# Tuning a minibinder against thioredoxin

The patch of thioredoxin that this binder covers is made largely of loops. One carries a tryptophan beside the active-site cysteines, and another offers a methionine, two isoleucines and backbone groups available for hydrogen bonding. This thioredoxin comes from Bacillota, and the binder is a helical miniprotein of 74 residues. All structures and outcomes here are computed predictions, not laboratory measurements.

Target sequence: MAAIKITKHNFDQEVLNSKEPVLLDFWASWCGPCRMVAPTVEEIADEMEGTAKVGKINIDEESELASKFRIMSIPTLMVVKDGKVSATSVGVKPKKEILRMLEI

Starting binder: DLEEFEGFKNDAKNYLENVEEDDREAALRFLSRSARRFAASRHKFRGDPRKERRFLRLLRQVRRLLRSYRRRLQ

In silico complex, binder last:
């Protein structure tokens, strides 16, 4: 299953009300490092289907969401569990480190 | 904190050096917003002259960087 596009219109349903942990990828098209992490994020989305949800937030399109989470640099990976932020990481990270963020 | 602000400065430089011309305005918009948020944290360093001087130096460097790339938009 591919990563879900998250917007202000589906954020509550897909992230806050999710029964699974949600990995969020804050990105923009002009961000080279964001493109470096994107394949890894999609691999995780496919591998963790049914266990965790993966969403992508375009900070140019979703400035209010980026502001709400105080996103200052990109890429930023964030885990939301039970409606609360449980982990945040700025920059490109290896798959193992991202998966560790998702572990309980 | 100051380490986070310095990291932001380095990230901003890297983004702007590598951004395509068509995307430069969007990048500057995001980076300017982030810079304003860091600038608003100045009060956290009152009473520590060494940290405040470092903060102001970083802020000046970031503002100069952003100004340089804004001029290239004309």
């Amino acid at each position: 299953m591919a990563a879900i596009k998250i917007t202000k219109h589906n954020f509550d349903q897909e992230v806050l009300n999710s029964k699974e942990p949600v990995l969020l990828d804050f990105w923009a098209s002009w961000c080279g490092p964001c493109r470096m992490v994107a394949p890894t994020v999609e691999e995780i989305a496919d591998e963790m289907e049914g266990t965790a949800k993966v969403g992508k937030i375009n900070i140019d399109e979703e400035s209010e969401l980026a502001s709400k989470f105080r996103i200052m640099s990109i890429p930023t990976l964030m885990v939301v569990k039970d409606g609360k932020v449980s982990a945040t990481s700025v920059g490109v990270k290896p798959k193992k480190e991202i998966l560790r963020m998702l572990e309980i | 904190d100051l380490e986070e602000f310095e990291g932001f400065k380095n990230d901003a430089k890297n983004y702007l050096e590598n951004v395509e011309e068509d995307d430069r305005e969007a990048a500057l918009r995001f980076l300017s917003r982030s810079a304003r948020r860091f600038a608003a944290s100045r009060h956290k360093f009152r009473g520590d002259p060494r940290k405040e001087r470092r903060f102001l130096r970083l802020l000046r460097q970031v503002r100069r960087l952003l100004r340089s790339y804004r001029r290239r938009l004309q």

At the start, the binder's second helix makes most of the contacts. Its Phe30 lies against the target's Trp30, Ile59 and the loop from Ile71 to Ile74, while its Ser34 hydrogen bonds to the backbone of target Met72. From the first helix, Asp11 and Tyr15 bond to the same target loop. Each variant below is made from the best design so far and compared with it.

Variant 1. The predicted effect of F8Y, F30M, S34L and R37L on binding is severely detrimental. On helix 2, the binder gives up the broad ring of Phe30 and the hydrogen bonds of Ser34 and Arg37, while Phe8 on helix 1 had only grazed the target. No reliable complex emerges, and the damage cannot be assigned to one change.

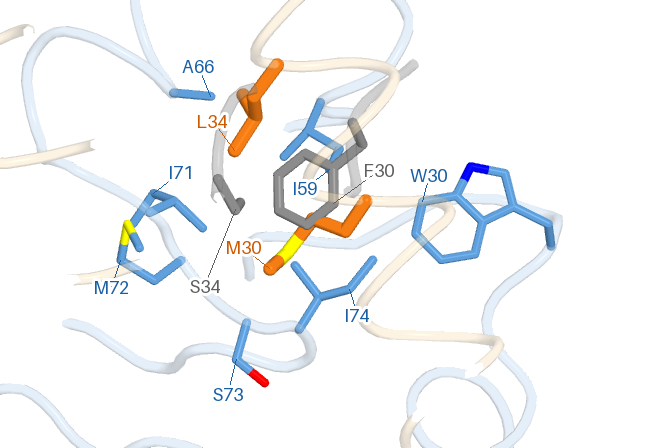
F30M and S34L near target Trp30, Ile59 and Met72, with old side chains in gray, new ones in orange and target residues in blue. In every panel, a dashed line is a polar contact in that particular model; the discussion ignores those that don't recur across predictions.

Variant 2. Carrying A26S, A27V, S34A and F38Y, the binder forms a far weaker predicted interaction than the starting design. These helix 2 positions run from target Trp30 to Met72, and alanine cannot make the side-chain hydrogen bond of Ser34. The binder's placement becomes too uncertain to say what the new side chains do.

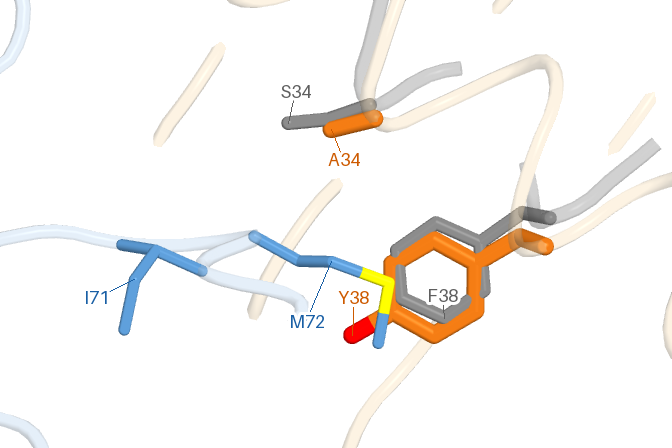
S34A and F38Y beside target Ile71 and Met72.

Variant 3. Computed for N14S and R37L: weaker binding to the target. Binder Arg37 had hydrogen bonded to target Ser67 and touched Arg70 and Met72, whereas leucine keeps only the Met72 contact. The bond from binder Asp11 to target Ser73 also goes. Position 14 has no lasting contact either way, so the lost polar interactions are the likelier cause.

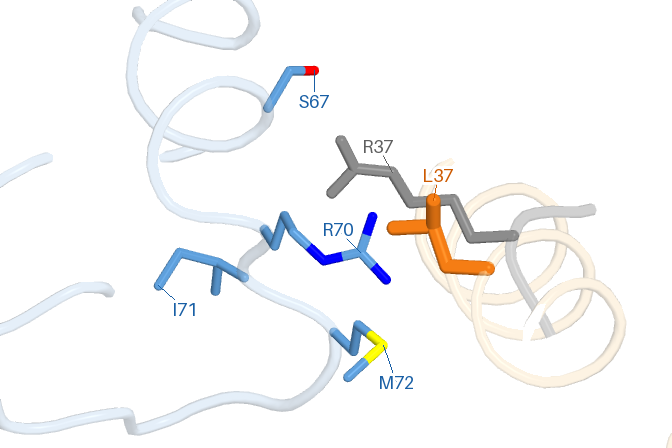
R37L with target Ser67, Arg70 and Met72.

Variant 4. Together, Y15H, D23E, A27V and S34A weaken predicted binding. The new residues at 15, 23 and 27 still touch target Trp30, and Ala34 still touches target Met72. However, the hydrogen bonds from binder Tyr15 and Ser34 to the target backbone are gone, which suggests that the remaining packing does not make up for them.

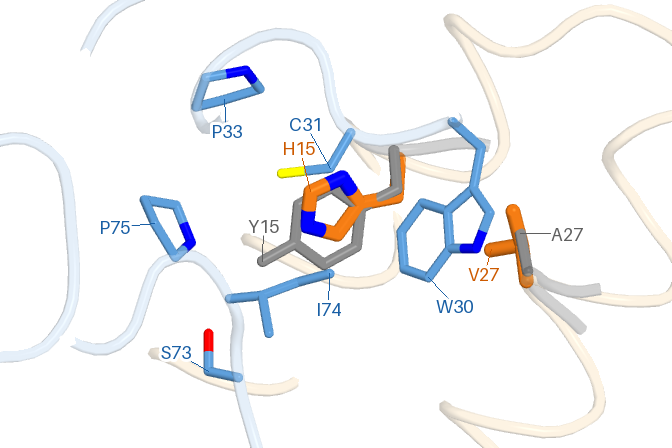
Y15H and A27V near target Trp30 and Ile74.

Variant 5. With A26V and S34A, the binder is expected to grip the target far worse. Valine adds a branched side chain where Ala26 had just brushed target Trp30 and Asp60, and position 34 again loses its hydroxyl. There is no dependable bound structure. Variant 4 kept one despite S34A, so valine may share the blame.

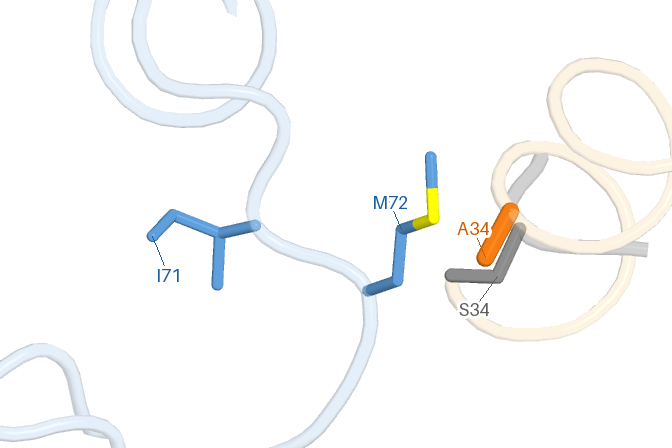
S34A next to target Ile71 and Met72.

Variant 6. The R33H and R37Y variant, set against the starting design, is a far weaker binder in the prediction. Two flexible arginines near target Ser67 become rings, and the binder finds no clear position. Arg37 had the hydrogen bonds to lose, while Arg33 had made only slight contact, but their effects are not separated.

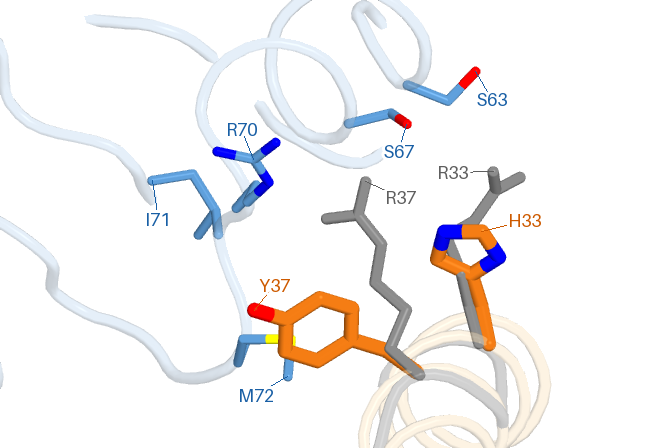
R33H and R37Y laid onto the earlier design's pose, near target Ser63, Ser67 and Arg70.

Variant 7. The computed effect of D23I and F30I on binding is strongly detrimental. Both original residues had rested on target Trp30, and Phe30 also reached target Ile59 and the Met72 loop. A smaller, branched isoleucine probably cannot span that surface, though the modelled complex is too uncertain to confirm it.

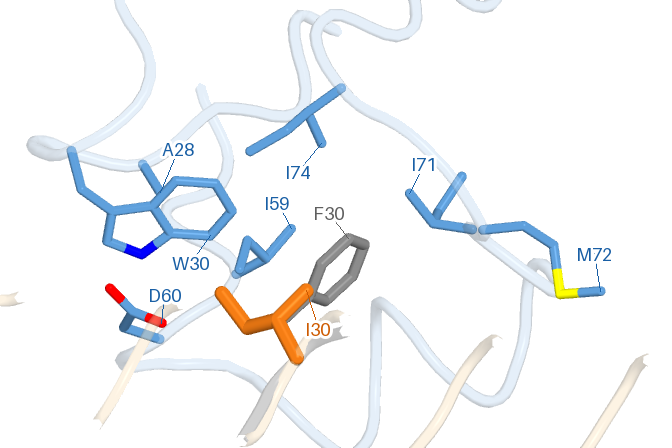
F30I laid onto the earlier design's pose, among target Trp30, Ile59, Ile71 and Ile74.

Variant 8. Carrying F8L, D23L, F30V and R33D, the binder forms a much weaker modelled interaction, with no settled placement. Valine is smaller still as a substitute for the Phe30 ring, and Asp33 brings a negative charge to the neighborhood of target Asp60. Either could hurt, as could the two leucines.

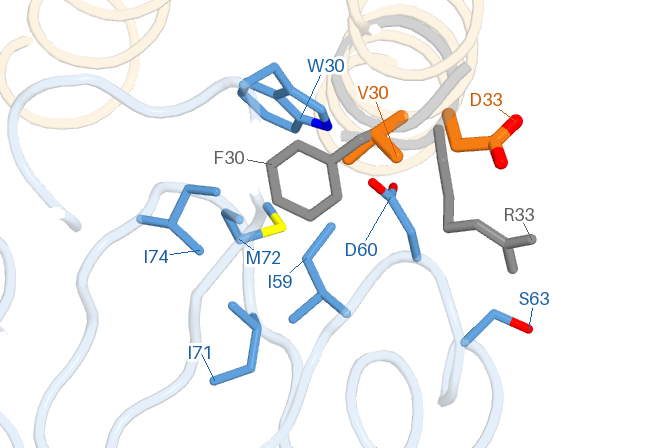
F30V and R33D laid onto the earlier design's pose, with target Trp30, Ile59, Asp60 and Ser63.

Variant 9. Computed for Y15D and F38Y: tighter binding to the target. Binder Tyr15 had bonded to the backbone of target Ile74, but Asp15 bonds to the backbone of Gly32 and touches Trp30 and Cys31. Target Gly32 begins a helix, where free backbone NH groups generally suit a carboxylate. Binder Tyr38 keeps the contact with target Met72 and adds a hydrogen bond to Ser73, which binder Asp11 releases. Binder Asp23 also gains a bond to target Ser29. Either change may be responsible, and both are carried forward.

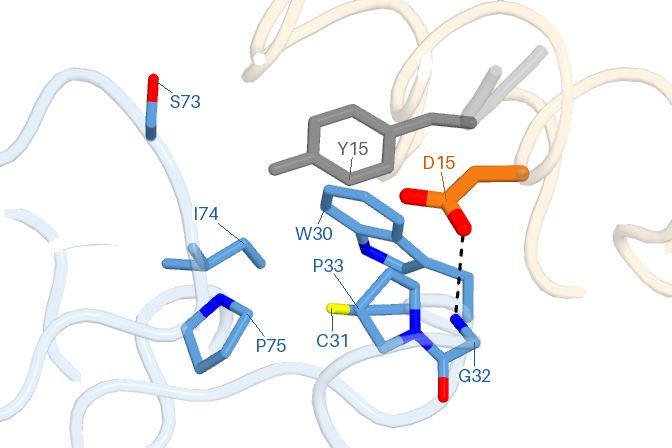
Y15D beside target Trp30, Cys31, Gly32 and Ile74.

Variant 10. K13V, D23A, A26P and R37L greatly weaken predicted binding, leaving no trustworthy complex. Binder Lys13 had no regular contact, but Asp23 had bonded to target Ser29, and Arg37 to target Ser67 and the Ile71 backbone. Removing polar contacts at two separate points on helix 2 may be too costly, and proline's part is unclear.

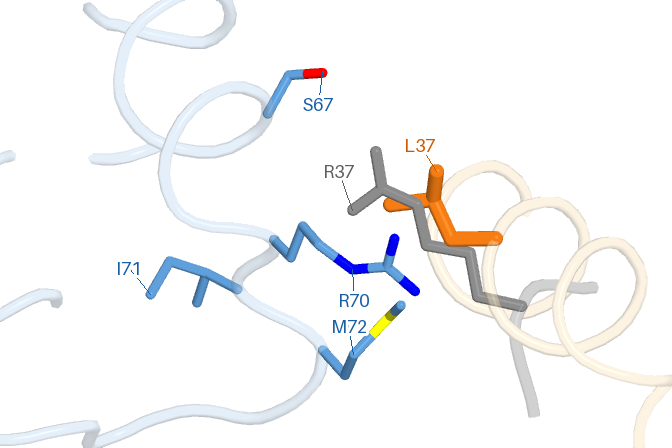
R37L near target Ser67, Ile71 and Met72.

Variant 11. With R24L, A27M, R37L and F45Y, the binder is predicted to grip the target better. Met27 offers target Trp30 a longer nonpolar side chain than alanine did, while positions 24 and 45 make no steady contact. Leu37 lies against target Met72, and binder Arg33 takes over the bond to the Ile71 backbone. That handover may explain why R37L is tolerated here, though the bond from binder Asp23 to target Ser29 is lost. All four changes are kept, with none individually shown to help.

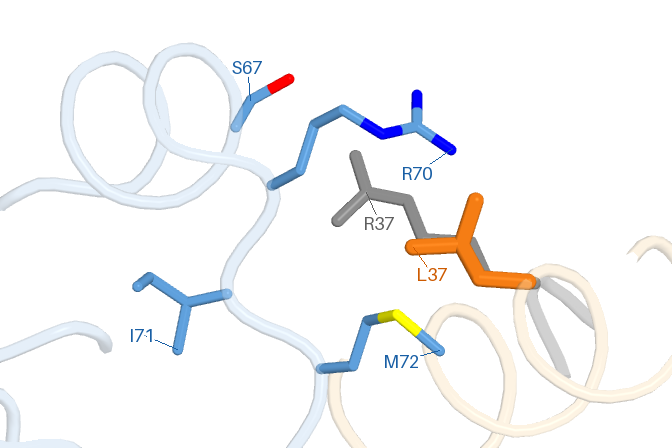
R37L alongside target Ser67, Arg70, Ile71 and Met72.

Variant 12. The E4I and A26Y variant, set against the best design so far, is a far weaker predicted binder. Glu4 on helix 1 had leaned on target Val90, and Ala26 had skimmed target Asp60. Tyrosine may be too bulky at position 26, but there is no reliable structure to check this against.

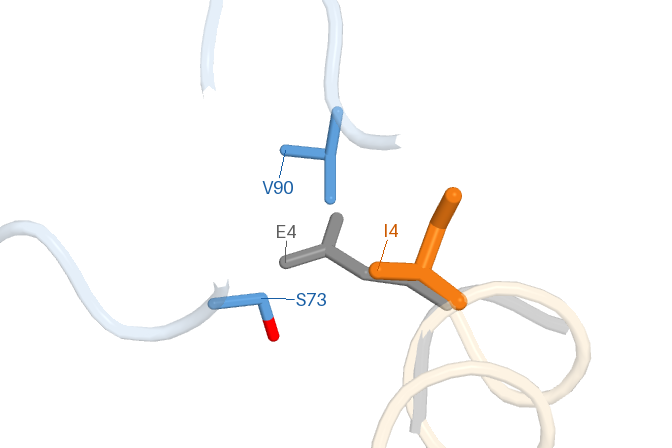
E4I laid onto the earlier design's pose, near target Ser73 and Val90.

Variant 13. The modelled effect of F8Y, M27A, R33H and L37E on binding is very detrimental. His33 loses arginine's contacts with target Ser67 and the Ile71 backbone, and Tyr8 scarcely reaches target Ser73, where phenylalanine had rested. Ala27 and Glu37 still touch target Trp30 and Met72, but a smaller side chain and a charged one plausibly suit these nonpolar partners less. Helix 1 also loses packing with target Val90, Pro33 and Cys31.

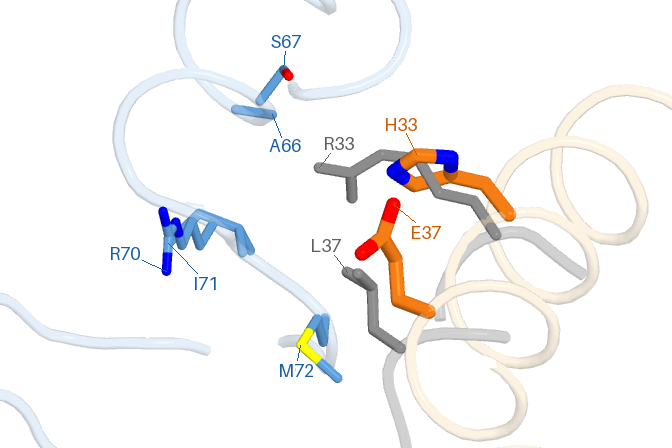
R33H and L37E with target Ser67, Ile71 and Met72.

Variant 14. Carrying A26P and Y69M, the binder forms a stronger predicted interaction than the best design so far. Pro26 sits against target Asp60, which alanine had hardly reached, and binder Asp23 regains its bond to target Ser29. Proline is often tolerated near the start of a helix, and its compact ring may fill this gap. Position 69 on helix 3 makes no steady target contact, although an indirect effect is possible. Both changes are carried forward.

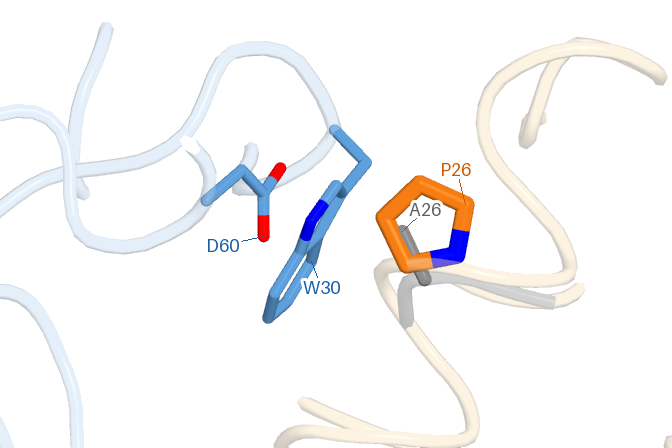
A26P beside target Trp30 and Asp60.

Variant 15. P26S and M69H sharply weaken computed binding. Ser26 touches target Trp30 instead of Asp60, and helix 1 loses its packing with target Val90, Ser73 and Pro33. Position 69 remains out of contact, so proline may help set the binder's orientation, though histidine could also disturb the fold.

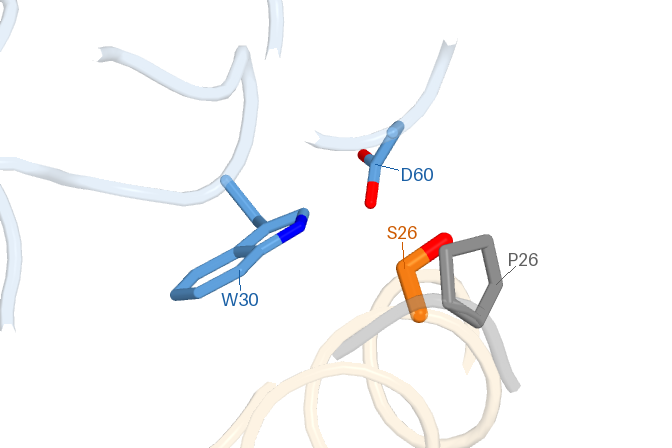
P26S beside target Trp30 and Asp60.

Variant 16. With S34L and Y38L, the binder is expected to grip the target much worse. Leu34 still touches target Met72 but cannot bond to its backbone, and Leu38 loses tyrosine's contacts with both Met72 and Ser73. Binder Phe30 also parts from target Ile74. New packing by binder Phe5 and Phe8 apparently fails to compensate.

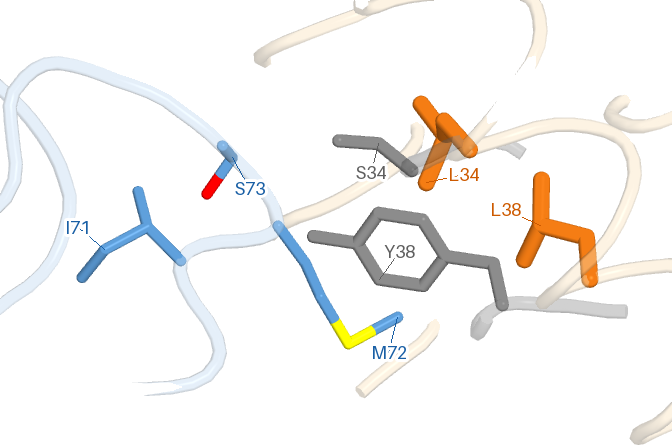
S34L and Y38L along target Ile71, Met72 and Ser73.

Variant 17. The F8V and S34W variant, set against the best design so far, is predicted to be a far weaker binder. Valine shrinks the side chain that lay on target Ser73, and tryptophan replaces the small serine bonded to the target Met72 backbone. Crowding there is plausible, but the binder cannot be placed with any certainty.

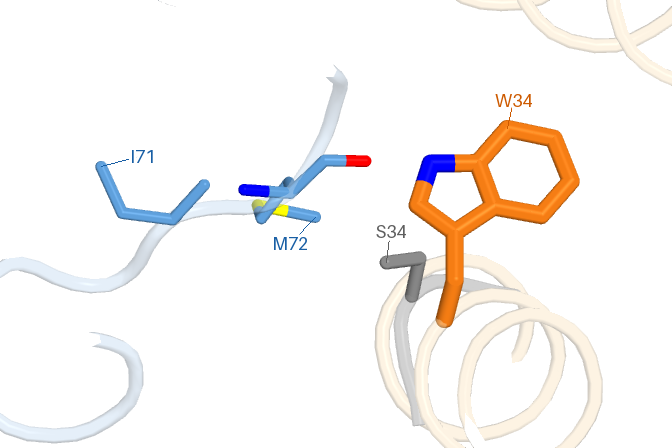
S34W next to target Ile71 and Met72.

The best design overall is variant 14, which has a confidently modelled interface and is predicted to bind far better than the start. It carries Y15D, R24L, A26P, A27M, R37L, F38Y, F45Y and Y69M.

Final binder: DLEEFEGFKNDAKNDLENVEEDDLEPMLRFLSRSARLYAASRHKYRGDPRKERRFLRLLRQVRRLLRSMRRRLQ

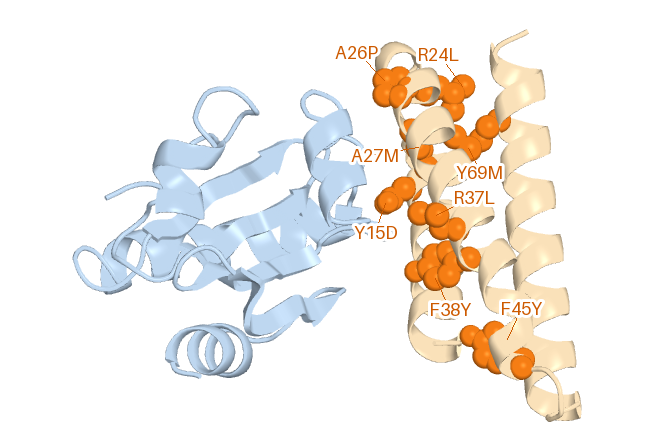
The whole final complex, with the target in pale blue, the binder in pale orange and side chains that differ from the start as orange spheres.

The predictions favor a binder with a large aromatic ring at position 30, spanning target Trp30, Ile59 and the Ile71 to Ile74 loop. They also favor hydrogen bonds along that target loop: from a long Arg33 to the Ile71 backbone, a small Ser34 to the Met72 backbone, and Tyr38 to Ser73. Nonpolar side chains at binder positions 27 and 37 cover target Trp30 and Met72. Aspartates at 15 and 23 bond to target Gly32 and Ser29, and a compact proline at 26 meets target Asp60.

The predictions argue against smaller aliphatic residues at binder position 30, the loss of serine at 34, bulky or branched residues at 26, and removing Arg37 without a substitute for its hydrogen bonds. Every variant combines several changes, so these preferences are inferences. Together they favor a nonpolar center surrounded by polar side chains that reach the target's exposed backbone.